# Shaping a minibinder to IpgF

A methionine at the end of a helix, with a tyrosine in the loop just beyond it, marks the site on IpgF, a protein from Enterobacteriaceae, that a helical minibinder was designed to cover. None of the binders was made or assayed, so all structures and binding effects are predictions.

Target sequence: MSRFVFILLCFIPHLGRADCWDKAGERYNIPSSLLKAIAEKESGFNKSAVNVNNNGSKDYGIMQINDFHSKRLREMGYSEEMLISHPCLSVHYAAKLLNEFMMMYGRGWEAVGAYNAGTSPKKKKERLKYAEDIYRRYLRIAAESKQNNRRI

Starting binder: MSDEEILRSFLRMAVKAALEDDDERYRELAKEILKFVRELDGENADDMKKMVQDFFEMVEVIKDEKKQ

The binder's first and third helices met the target's Met76 and Tyr78, with salt bridges around the rim. Each round altered the working design, the best binder up to that point.

## The rim and the hydrophobic center

Round 1 combined Leu19Val and Glu65Lys, which produced weaker predicted binding. Leu19, in the first helix, had rested on the target's Met82, which valine hardly reached. Glu65, in the third, had lain against the target's His86 and Cys88 and hydrogen-bonded to the Cys88 backbone, whereas lysine found no lasting partner. Either loss could have been responsible.

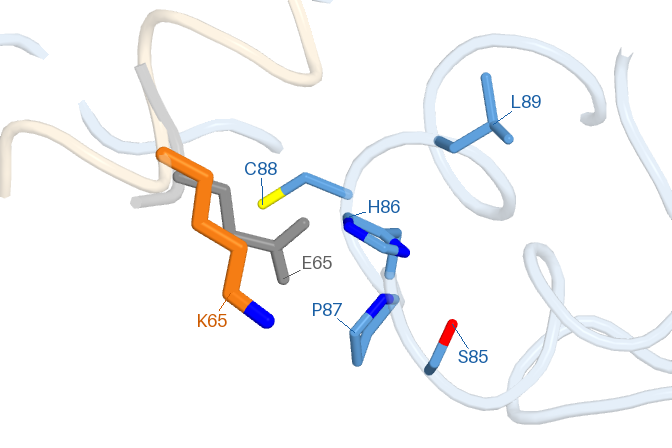
Glu65Lys near the target's His86 and Cys88, with the old side chain in gray, the new in orange and target residues in blue. Each close-up shows one of several predicted models, with close polar atoms joined by dashes; only those that persist from model to model count as bonds in the text.

Adding Leu11Ala and Met58Lys in round 2 was expected to weaken binding greatly. Leu11 had covered the target's Met76, and Met58 had nestled among its Leu73, Met76, Tyr78 and Leu89. The variant could not be placed with confidence, plausibly because it both shrank a hydrophobic side chain and put a charge in oily surroundings.

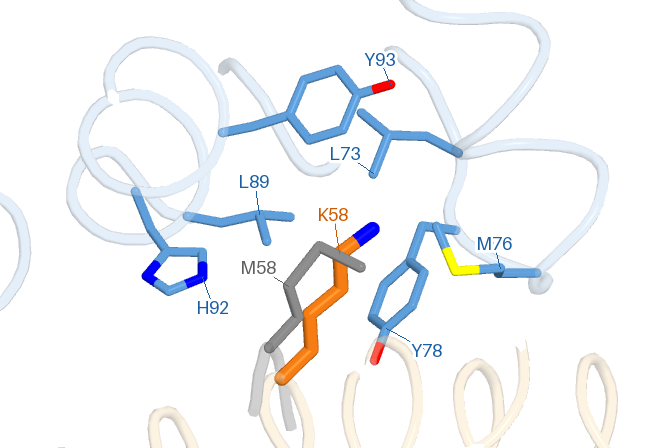
Met58Lys, overlaid on the earlier design's pose, among the target's Leu73, Met76, Tyr78 and Leu89.

## The loop around Tyr78

In round 3, the Val15Ala variant bound far more weakly than the working design in the model. Valine had reached from the first helix to the target's Gly77, Tyr78 and Met82, but alanine touched only Gly77. The hydrogen bond from the binder's Val59 backbone to Tyr78 also vanished, suggesting that valine helped seat the loop.

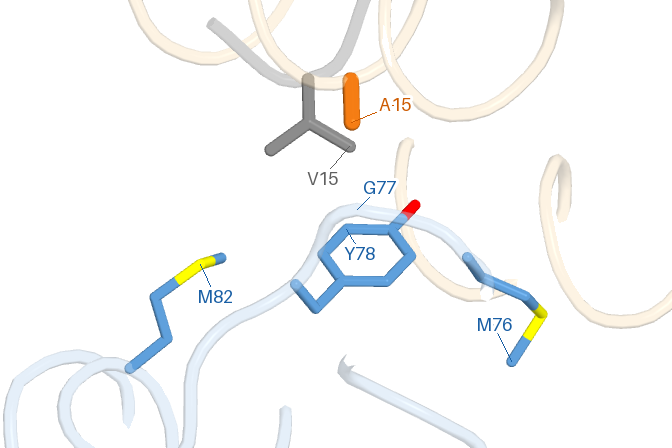
Val15Ala beside the target's Gly77, Tyr78 and Met82.

What Val15Asn produced in round 4 was weaker predicted binding. Asparagine touched the target's Gly77 and Tyr78 and hydrogen-bonded to the Gly77 backbone, but lost Met82. The polar bond apparently did not repay the loss of valine's nonpolar fit.

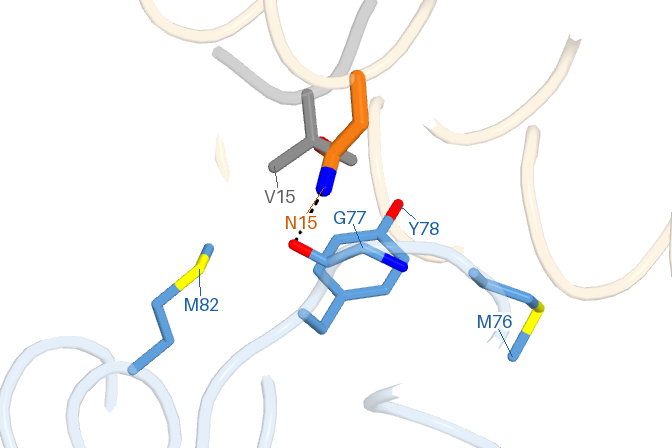
Val15Asn beside the target's Gly77, Tyr78 and Met82.

## Charges along the third helix

Introducing Asp54Glu in round 5 was predicted to tighten binding. Aspartate had formed a salt bridge with the target's Lys96. Glutamate, one methylene longer, still lay against Lys96 but bridged to the target's Arg72, which also gained contacts with the binder's Asp47 and Met51. The extra reach probably drew the arginine into the interface, and the change entered the working design.

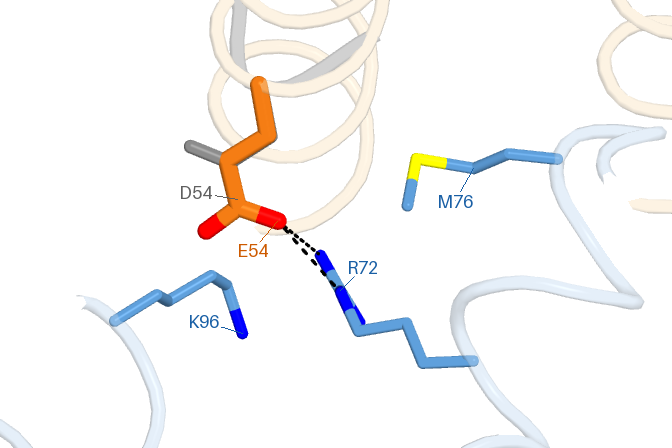
Asp54Glu with the target's Arg72, Met76 and Lys96.

In round 6, the Glu65Gln variant was computed to bind much more weakly than this design. Glutamine retained the contacts with the target's His86 and Cys88, hydrogen bond included, yet the distant contacts with Arg72 disappeared. The charge may have mattered, though the local contacts did not show why.

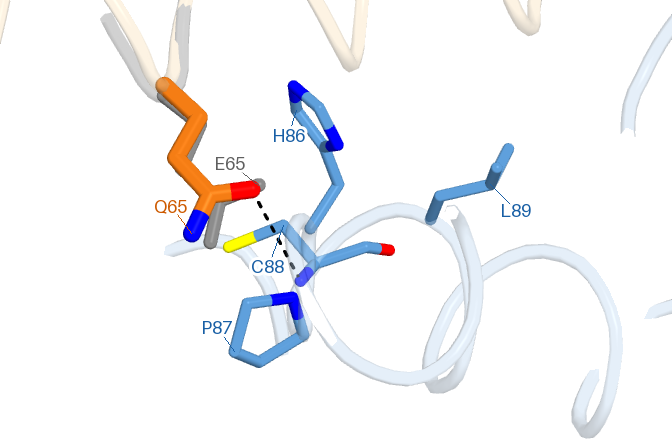
Glu65Gln against the target's His86 and Cys88.

## The first helix and the flank near Met76

Leu11Glu, in round 7, produced far weaker predicted binding. Glutamate touched the target's Met76 as leucine had, but the binder's Met51 lost both Met76 and Arg72, and its Asp47 lost Arg72. A carboxylate was probably a poor cover for methionine's nonpolar side chain.

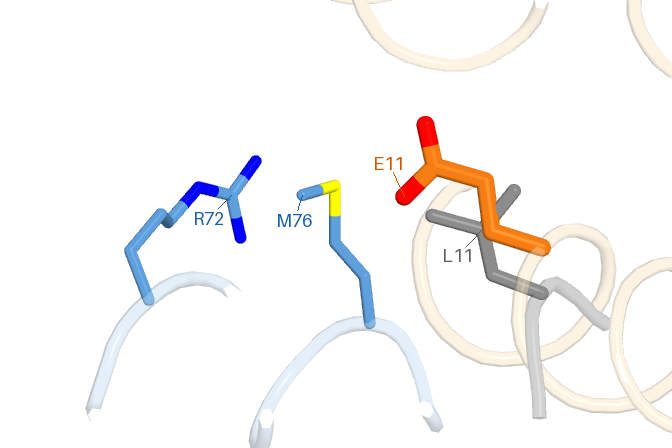
Leu11Glu near the target's Met76 and Arg72.

Adding Val15Arg and Val37Ala in round 8 was expected to weaken binding. Arginine kept valine's three target partners and hydrogen-bonded to the Gly77 backbone, while position 37, in the second helix, had no stable target contact either way. The contacts left the decline unexplained.

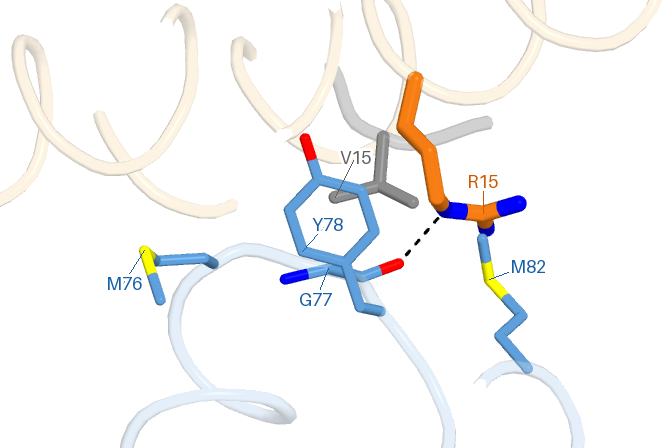
Val15Arg beside the target's Gly77, Tyr78 and Met82.

In round 9, the variant with Arg12Tyr and Glu54Gln fell below the working design in predicted affinity. Position 12 only grazed the target before and after. Neutral glutamine stayed against Lys96 but exchanged the Arg72 salt bridge for a hydrogen bond to the target's Tyr28, and the binder's Asp47 and Met51 also lost Arg72. The missing charge was a likely, though unisolated, cause.

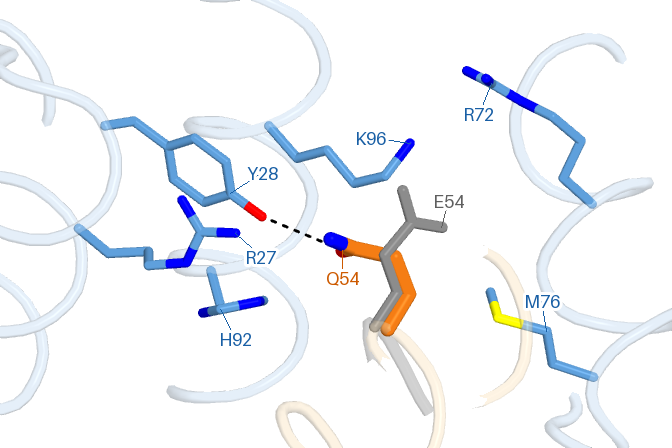
Glu54Gln among the target's Tyr28, Arg72 and Lys96.

## The binder's tail

What Gln68Leu produced in round 10 was a drop in predicted affinity. Neither side chain at the binder's C-terminus held on to the target. The binder's Asp47 and Met51 lost Arg72, but no direct contact explained this distant effect.

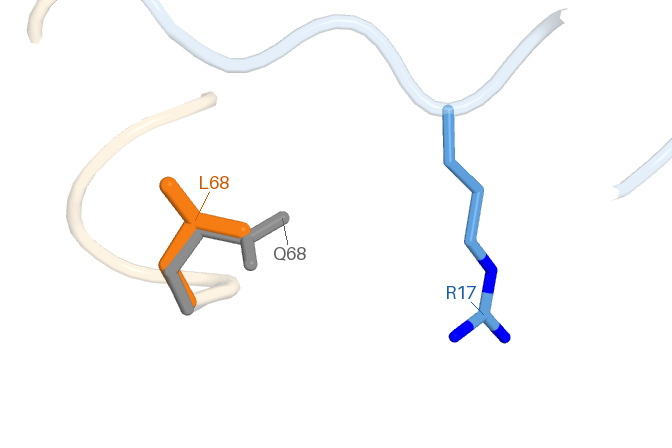
Gln68Leu with the target's Arg17.

## The surface around Met76

Placing Leu11Tyr in the binder in round 11 was predicted to strengthen binding. Tyrosine lay on the target's Met76 as leucine had, and the binder's Glu54 now touched it too, although Ile62 lost the target's Leu89. Aromatic rings often pair well with methionine sulfur, which may explain why tyrosine suited a position where glutamate had not. The change was carried forward.

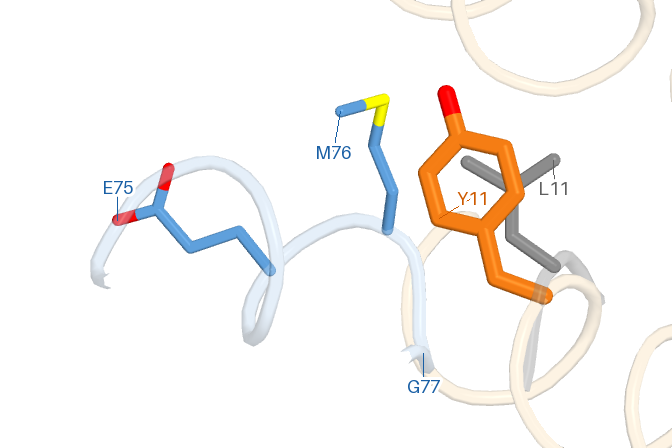
Leu11Tyr beside the target's Glu75, Met76 and Gly77.

In round 12, the variant with Arg8Tyr and Met58Phe bound far more weakly than the updated design in the model. Tyrosine still touched the target's Glu75 but lacked arginine's complementary charge. Phenylalanine kept methionine's partners, by now including the target's His92 and Tyr93, while the binder's Asp47 and Met51 lost Arg72. A rigid ring may have fitted poorly, but the two effects could not be separated.

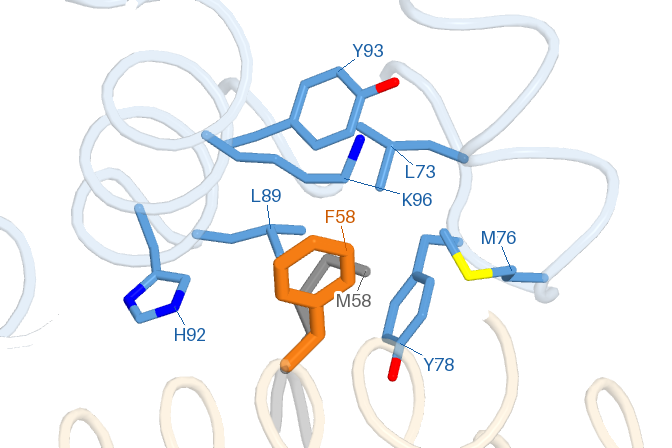
Met58Phe among the target's Leu73, Met76, Tyr78, Leu89, His92 and Tyr93.

Phe55Leu, in round 13, produced a large loss of predicted affinity. Phenylalanine had spanned the target's Met76 and Tyr78 from the third helix. Leucine kept Tyr78, including the hydrogen bond from the binder backbone, but lost Met76, and contacts with the target's Glu75, Met82 and Arg72 lapsed elsewhere. The broad ring seemed necessary to cover both central residues.

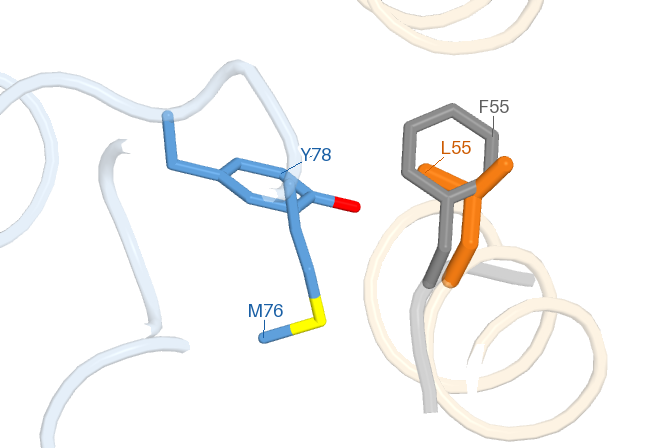
Phe55Leu against the target's Met76 and Tyr78.

## The basic rim and the pocket by Leu89

Adding Glu54Ser and Asp64Ser in round 14 was expected to weaken binding sharply. Glu54 had by then bridged to the target's Arg72 and Lys96, and Asp64 to its Lys23. The short, neutral serines lost all these salt bridges, which probably accounted for the decline, though in unknown shares.

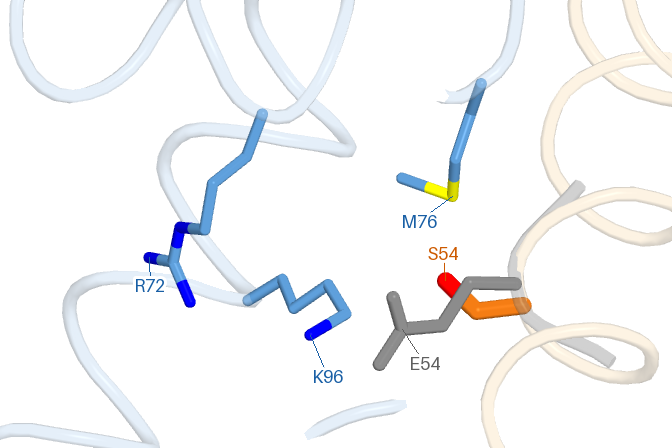
Glu54Ser with the target's Arg72, Met76 and Lys96.

In round 15, the Met58Tyr variant had lower predicted affinity than the working design. Tyrosine touched the same target residues as methionine, so no lost contact explained the result. As with phenylalanine, the pocket may have accommodated a ring poorly.

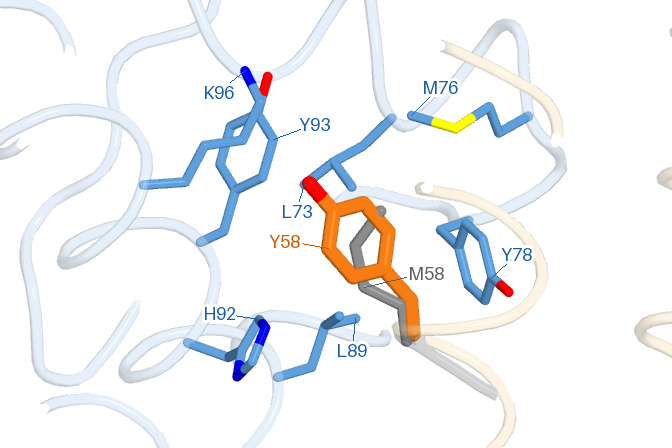
Met58Tyr among the target's Leu73, Met76, Tyr78, Leu89, His92 and Tyr93.

What Val52Ala and Met58Leu produced in round 16 was tighter predicted binding. Position 52 had no lasting target contact in either form. Leucine kept the target's Met76, Tyr78, Leu89 and His92 but gave up Leu73 and Tyr93. The binder's Met51 gained the target's Glu75, while Glu54 lost its Lys96 salt bridge. Compact leucine may have settled more easily, although neither change could be credited alone. Both were kept.

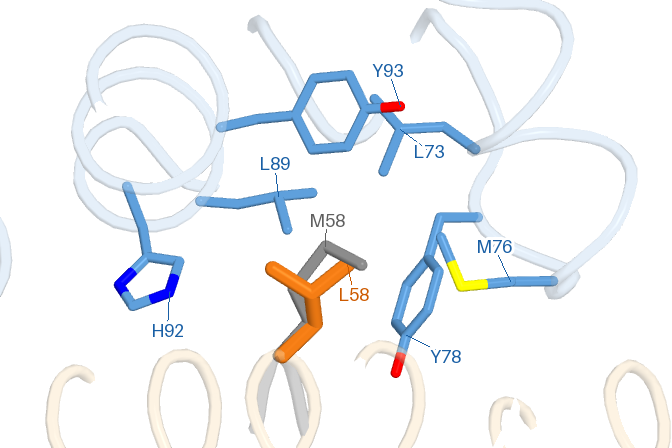
Met58Leu among the target's Met76, Tyr78, Leu89 and His92.

Introducing Val15Trp and Glu54Asp in round 17 was predicted to make binding far weaker. Tryptophan kept valine's partners and hydrogen-bonded to the target's Met76 backbone, and aspartate bridged to both Arg72 and Lys96. However, the binder's Leu19 lost Met82 and its Ile62 lost Tyr78. The bulky indole may have displaced them, and aspartate had already fared worse than glutamate here.

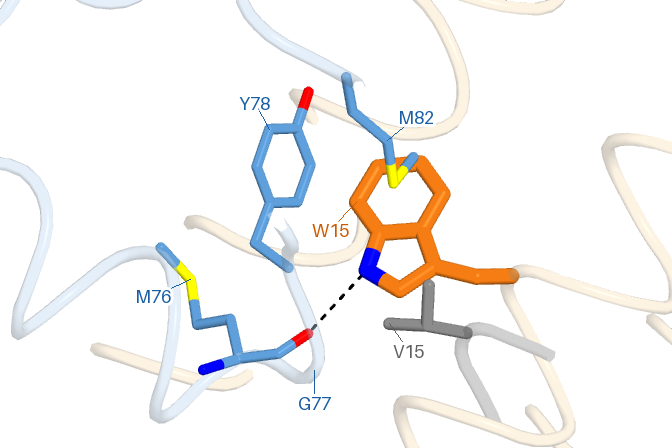
Val15Trp beside the target's Met76, Gly77, Tyr78 and Met82.

## What IpgF asks of a binder

The best design came from round 16 and carried Leu11Tyr, Val52Ala, Asp54Glu and Met58Leu. Its interface was modelled with confidence, and its predicted binding was far stronger than the starting binder's.

Final binder: MSDEEILRSFYRMAVKAALEDDDERYRELAKEILKFVRELDGENADDMKKMAQEFFELVEVIKDEKKQ

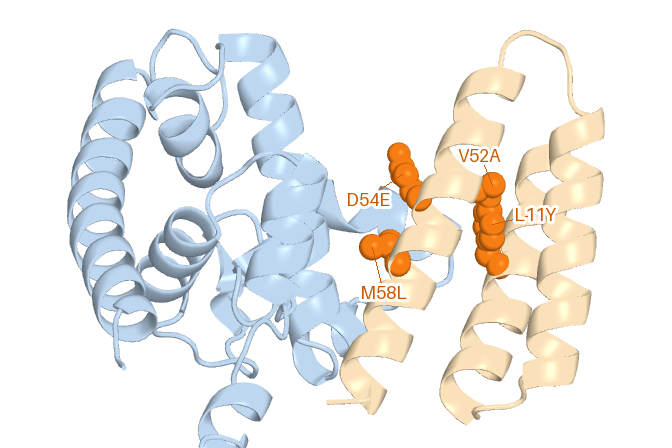
The final complex, with the target in pale blue, the binder in pale orange and side chains that differ from the start as orange spheres.

The predictions favored a closely fitted hydrophobic cover for the target's Met76 and Tyr78: on the binder, tyrosine at 11, valine at 15, phenylalanine at 55 and an aliphatic side chain at 58, best of all leucine alongside Ala52. At the rim they favored glutamate at 54, facing the target's Arg72, and at 65, by its His86 and Cys88. The binder's Asp47, Glu57 and Asp64 supplied further salt bridges to Arg72, Arg27 and Lys23, respectively.

They argued against charges at 11 or 58, rings at 58, a smaller side chain at 55, smaller, polar or bulky replacements for Val15, and neutralizing the rim glutamates. Extra hydrogen bonds to the loop backbone never sufficed to raise predicted affinity.